Replacements in a minibinder against the protease Prp

The target was the ribosomal processing cysteine protease Prp from Peptoniphilaceae.

Target sequence: MTKIVLYFRDGKPIGFSAREHAGDGDEIGEIVCNGISALTLTCILSIGEIAKISEDDMHIEQSEAYLFFRLKDGVESETAVTLLRSMIVGLNAIAEKYENYMKIETQEV

Starting binder: SPPRPTREENITLIEIGFGLLAFLHLLLEGDDEAEIVAVAREIRRRFPAQRRQINAAARALARSDNPAVRDRARRYLAAQ

Modelled complex:
Amino acid sequence: MTKIVLYFRDGKPIGFSAREHAGDGDEIGEIVCNGISALTLTCILSIGEIAKISEDDMHIEQSEAYLFFRLKDGVESETAVTLLRSMIVGLNAIAEKYENYMKIETQEV
Amino acid sequence: SPPRPTREENITLIEIGFGLLAFLHLLLEGDDEAEIVAVAREIRRRFPAQRRQINAAARALARSDNPAVRDRARRYLAAQ
Repeated sequence: MTKIVLYFRDGKPIGFSAREHAGDGDEIGEIVCNGISALTLTCILSIGEIAKISEDDMHIEQSEAYLFFRLKDGVESETAVTLLRSMIVGLNAIAEKYENYMKIETQEV
Repeated sequence: SPPRPTREENITLIEIGFGLLAFLHLLLEGDDEAEIVAVAREIRRRFPAQRRQINAAARALARSDNPAVRDRARRYLAAQ
């Protein structure tokens, strides 16, 4: 089971977290988590490379079972917002097919 | 705690993630037997380090309540 939290401010996505519950022994859920990581890591790389946002302007934590990303306060980029919205479209598509292996929640910050 | 993965390590994780999700989709929703055999060969070639993880998922799907999913998973395992 992978839990995803989407962080919004003023109606715009600014970040996300994804956490896999380790030790479930769920072979299908582990593969779904790999697919989630492909979308989320692509989004982070794209924000750096396409939106041209420095890592100094990002909060990133990454470990085996946890990924956290958030734009720092005062960072404004419509390109980064668009890239996050694109990732959310993909995450929602995966969640529609794999509802027993992932959960998406939204949090206003 | 260990250092954050490098950009190159993250590109590898992206490739693995897309490849494994496409494999899972094929077993769940594929409709071409020749495609299953071809995919099994390609997975062995491209993702040798993930073969145990992939085969564990296929064995779980071989116990699916859906007979088409069971059959595709069984054919994949037989081609290993």

All structures and effects described here were predicted by computation, and none was confirmed by experiment.

1. The first mutant carried Ala38→Arg in binder helix 2, where the alanine had no stable contact with the target. Predicted affinity was essentially unchanged. The arginine also stayed clear of Prp, which probably explains the lack of effect. The starting binder remained the baseline, the design on which the next mutant was built.

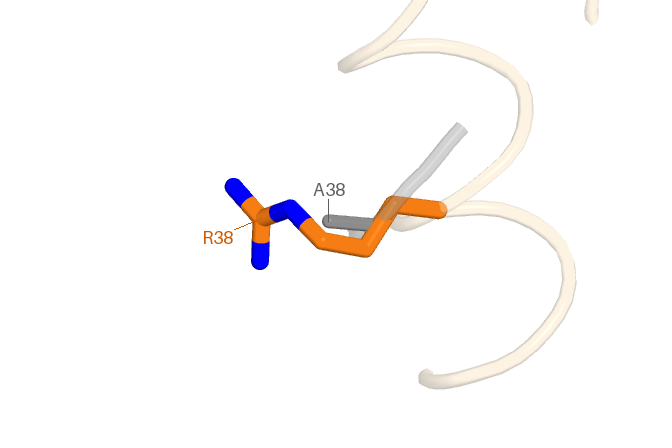
Binder Ala38→Arg, with the old side chain in gray and the new one in orange; target residues, blue in close-ups, are too distant to appear here. The close-ups each come from a single predicted structure, whose polar contacts are dashed; the text counts only contacts that most of the models share.

2. His25→Gln replaced a helix 1 residue that only grazed target Lys97 and Tyr98. Predicted affinity fell sharply. The glutamine rested against both and hydrogen-bonded to Tyr98, but binder Arg4, Asn10 and Leu21 lost their packing against target Gln62, Leu41 and Ile94, respectively. The local gain may have shifted the binder at the expense of contacts elsewhere. His25 was kept.

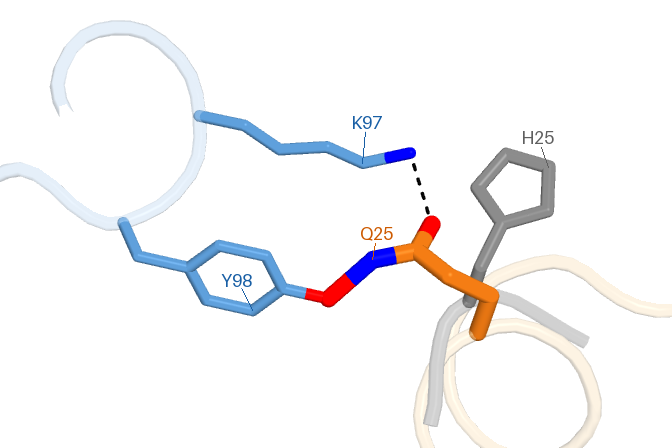
Binder His25→Gln beside target Lys97 and Tyr98.

3. Asn10→Phe in helix 1 was paired with Gln53→Met in helix 3. Asn10 had lain against target Leu41 and hydrogen-bonded to target Gln62, while Gln53 had brushed target Glu30, Ile31 and Asn34. The pair was predicted to diminish binding greatly and was dropped. The mutant could not be placed reliably on Prp. A phenyl ring cannot form the amide's hydrogen bond, a plausible cause, though the two effects were not separated.

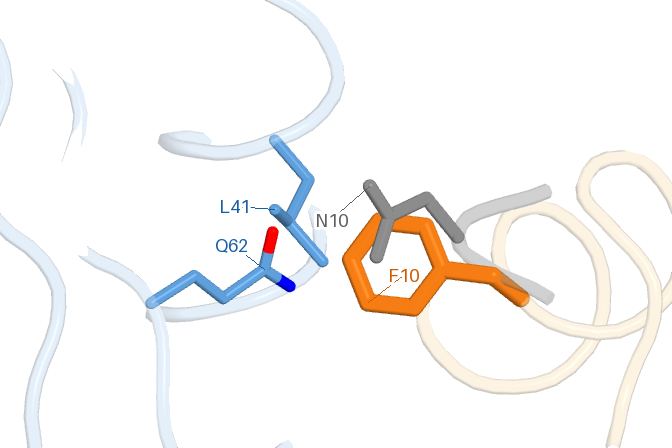
Binder Asn10→Phe, overlaid on the baseline pose, with target Leu41 and Gln62.

4. Asn10→Leu changed only the binder residue that touched target Leu41 and Gln62. Predicted affinity fell steeply, and the binding mode became uncertain. Leucine is close to asparagine in size but has no polar group, which suggests that the hydrogen bond to Gln62 mattered more than simply filling the space. Asn10 stayed.

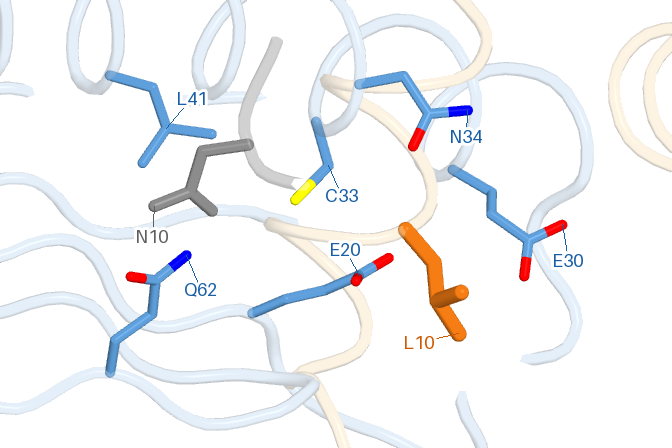
Binder Asn10→Leu on the baseline pose, with target residues including Asn34, Leu41 and Gln62.

5. Arg7→Leu replaced the helix 1 arginine that formed a salt bridge with target Glu49. This was predicted to diminish binding severely, so the baseline stood. No trustworthy arrangement of the complex emerged. A short, neutral side chain cannot pair with a carboxylate, and the missing charge pair was the likely cost.

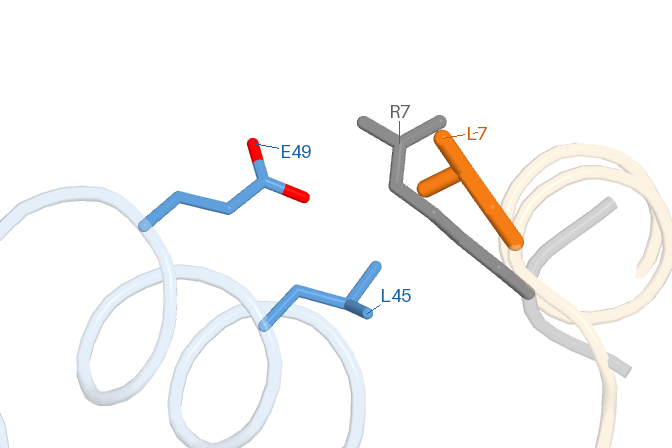
Binder Arg7→Leu, superimposed on the baseline pose, near target Leu45 and Glu49.

6. Leu21→Val and Leu28→Val shortened two side chains of helix 1. Leu21 had sat against target Gly35, Ile94 and Tyr98, and Leu28 against the same tyrosine. Predicted affinity fell far below the baseline, and both leucines were retained. The mutant's position on the target was unresolved. Valine has less reach than leucine and its β-branching suits helices less well, so either replacement could have been responsible.

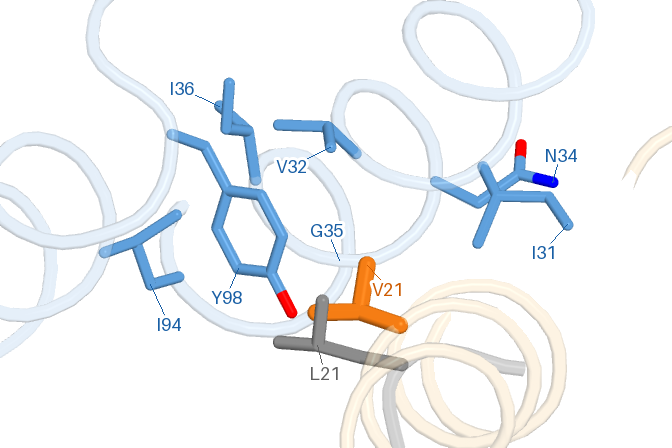
Binder Leu21→Val on the baseline pose, among target residues including Gly35, Ile94 and Tyr98.

7. Arg7→Val and Gln53→Met altered the binder's partner for target Glu49 and its light contact with target Glu30, Ile31 and Asn34. Together they were predicted to diminish binding strongly, and neither was adopted. The complex had no dependable geometry. Loss of the salt bridge would fit both this result and that of Arg7→Leu, while the methionine's share remained unknown.

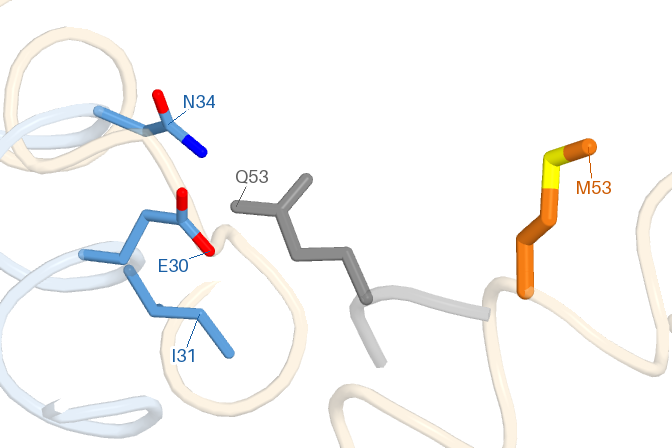
Binder Gln53→Met, overlaid on the baseline pose, with target Glu30, Ile31 and Asn34.

8. This mutant combined Arg4→Leu in the N-terminal loop with Ile14→Trp in helix 1. Arg4 had formed a salt bridge with target Glu55 and lain along target Ile60 and Gln62. Ile14 had nestled among target Ala38, Leu41 and Thr42. Predicted affinity fell heavily, and the mutant, which found no convincing placement, was discarded. The lost charge, an indole too bulky for the isoleucine's site, or both may have been to blame.

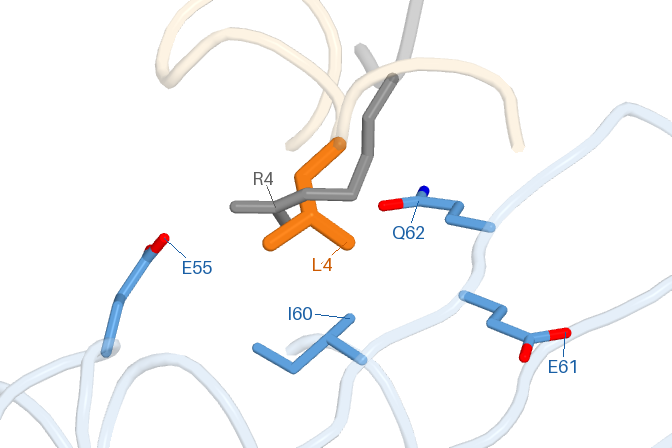
Binder Arg4→Leu on the baseline pose, with target Glu55, Ile60, Glu61 and Gln62.

9. Leu20→Tyr put an aromatic ring where helix 1 met target Ile31 and Asn34. The replacement was predicted to diminish binding by a wide margin and was not kept. How the mutant would sit was unclear, but a longer, more rigid side chain may not have fitted between the binder and target helices.

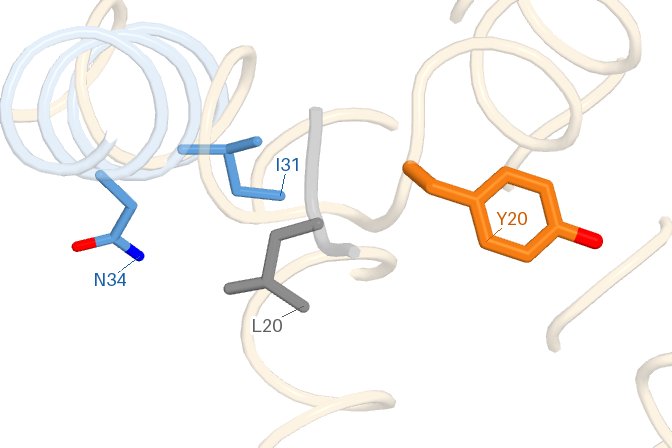
Binder Leu20→Tyr, superimposed on the baseline pose, beside target Ile31 and Asn34.

10. Ile14→Val and Glu29→Asp each removed one carbon from a helix 1 side chain. Ile14 had contacted target Ala38, Leu41 and Thr42, and Glu29 had formed a salt bridge with target Lys97. A large fall in predicted affinity left the baseline in place. No reliable complex was obtained. Both replacements preserved chemical character, so reach may have mattered at one or both sites.

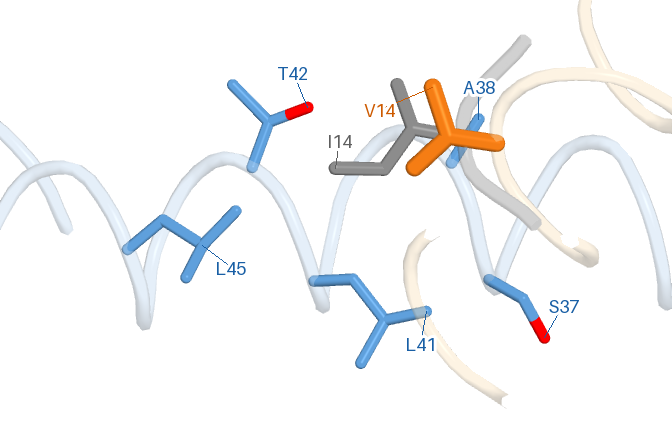
Binder Ile14→Val on the baseline pose, with target residues including Ala38, Leu41 and Thr42.

11. Ile54→Thr introduced a smaller, polar residue at a helix 3 position with no lasting target contact. Predicted affinity rose, and the mutant became the baseline. Thr54 did not engage Prp either. Binder Phe18 lost its packing against target Leu39, as did binder Leu21 against target Ile94 and Tyr98. The contacts did not explain the gain, although a change in how the binder's helices settled together is possible.

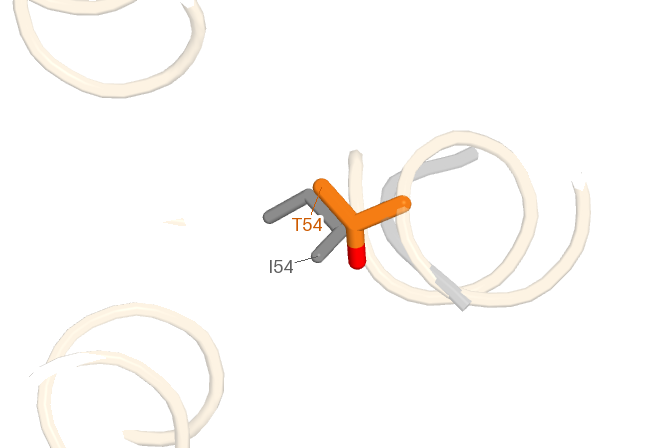
Binder Ile54→Thr, with no target residue near enough to be drawn.

12. Asn10→Leu and Phe18→Ala were made on the Thr54 baseline, in which Asn10 still met target Leu41 and Gln62 and Phe18 leaned on target Ala38. The pair was predicted to diminish binding greatly and was set aside. The binder's placement was uncertain. Asn10→Leu had been similarly damaging alone, so the result said little about Phe18.

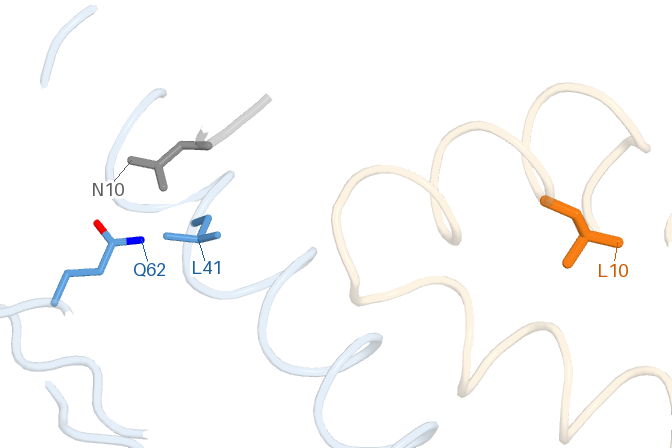
Binder Asn10→Leu, overlaid on the baseline pose, with target Leu41 and Gln62.

13. Leu13→Arg placed a charge at a helix 1 position that rested on target Leu41. Predicted affinity fell, and Leu13 was retained. The arginine still packed against Leu41, but its flexible chain and charged tip were probably a poorer match for that nonpolar side chain.

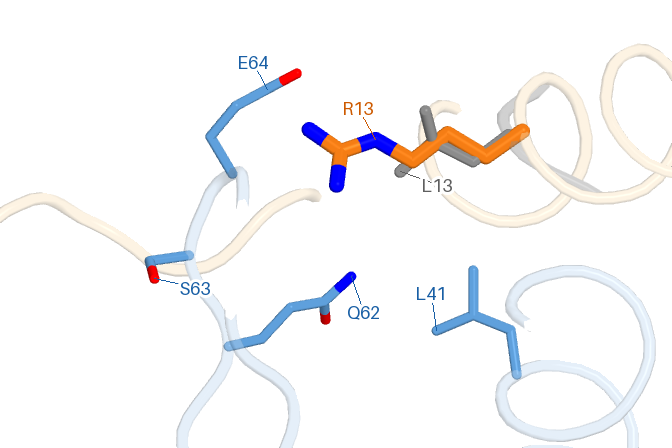
Binder Leu13→Arg with target Leu41, Gln62, Ser63 and Glu64.

14. Gln53→His changed a helix 3 residue that, in this baseline, pressed against target Glu30 and Ile31. Predicted affinity fell sharply, so Gln53 stayed. The histidine exchanged those contacts for a hydrogen bond to target Glu27, and binder Phe23 came to rest on target Ile31. The new contacts apparently did not make up for the glutamine's packing.

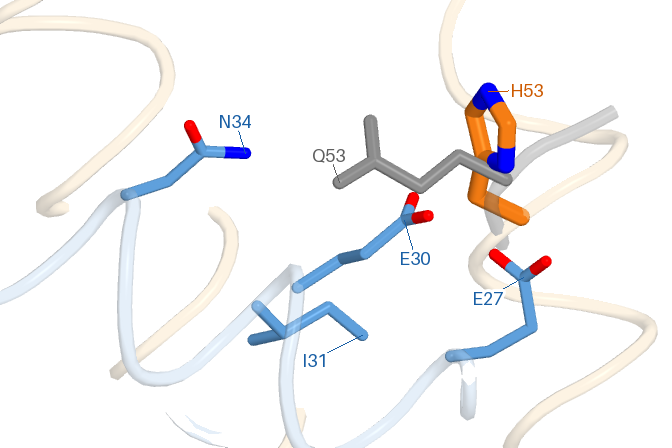
Binder Gln53→His among target Glu27, Glu30, Ile31 and Asn34.

15. Glu33→Val and Arg44→Met made two charged residues of binder helix 2 nonpolar. Neither had been in regular contact with Prp. The mutant was predicted to diminish binding severely and was rejected. It gave no credible binding mode, and no direct contact accounted for the loss. Removing the charges might have disturbed the binder's own fold.

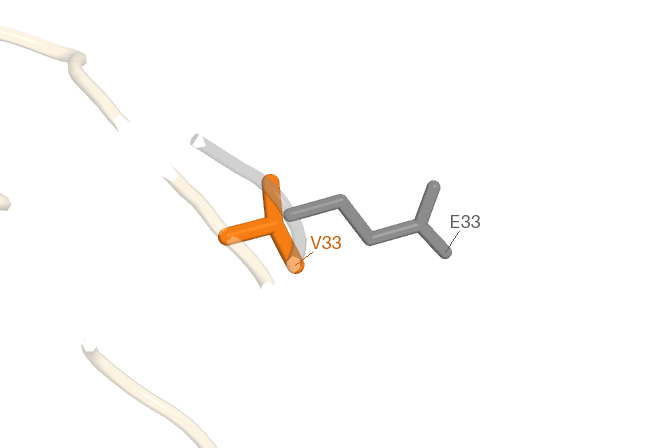
Binder Glu33→Val on the baseline pose, with no target residue close enough to show.

16. Ala22→Arg in helix 1 was combined with Asn55→Ser in helix 3, both at positions without a persistent target contact. The pair was predicted to boost binding and was carried forward. Neither new residue settled against Prp, but binder Phe23 gained packing against target Ile31 and binder Ala57 regained it. An indirect improvement in fit is plausible, though neither replacement could be credited alone. The Phe23 contact had also appeared with Gln53→His, so it was evidently not sufficient by itself.

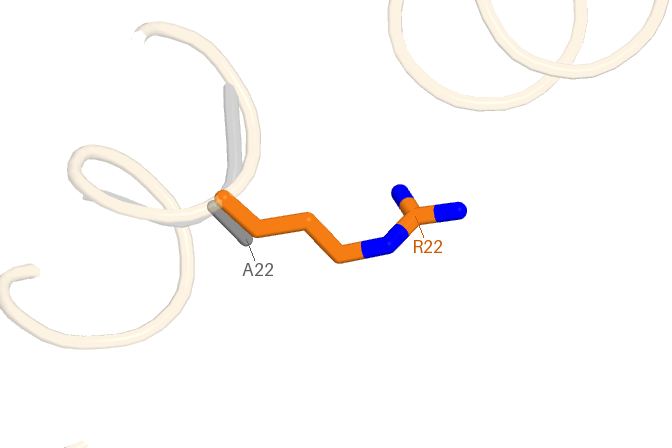
Binder Ala22→Arg, with no target residue within drawing range.

The best design was mutant 16, which carried Ala22→Arg, Ile54→Thr and Asn55→Ser. Its predicted affinity was far above that of the starting binder, and its interface was modelled with confidence.

Final binder: SPPRPTREENITLIEIGFGLLRFLHLLLEGDDEAEIVAVAREIRRRFPAQRRQTSAAARALARSDNPAVRDRARRYLAAQ

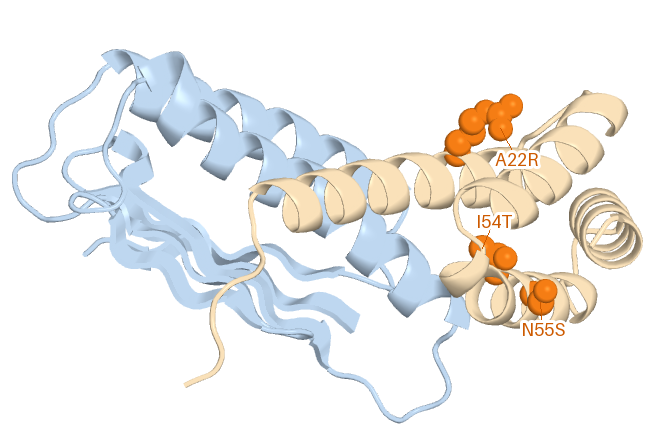
The final complex, with the target in pale blue, the binder in pale orange and the side chains that differ from the start as orange spheres.

Against Prp, the predictions favored a largely nonpolar helix face with polar anchors at both ends. Binder Leu13, Ile14 and Phe18 together covered target Ala38, Leu41 and Thr42. Binder Leu20, Leu21, Phe23 and Leu24 covered target Ile28, Ile31, Asn34, Gly35 and Tyr98. From helix 3, Gln53, Ala57 and Leu61 added packing around target Glu27, Ile28 and Ile31. Leucine was preferred to arginine at binder position 13 and to tyrosine at 20, and glutamine was preferred to histidine at 53.

The best-supported anchors were a positive side chain at binder position 7 for target Glu49, a hydrogen-bonding amide at 10 for target Gln62, and histidine at 25, which hydrogen-bonded to target Lys97 in the final design. Salt bridges from binder Arg4 to target Glu55 and from binder Glu29 to target Lys97 also persisted, but were probed only in double mutants.

The predictions argued against making these anchors nonpolar and, less directly, against resizing the aliphatic residues of the contact face or stripping charges from helix 2. A new hydrogen bond did not help when existing packing was lost with it. The predicted gains came from keeping the interface residues and changing nearby positions that made no stable contact with the target.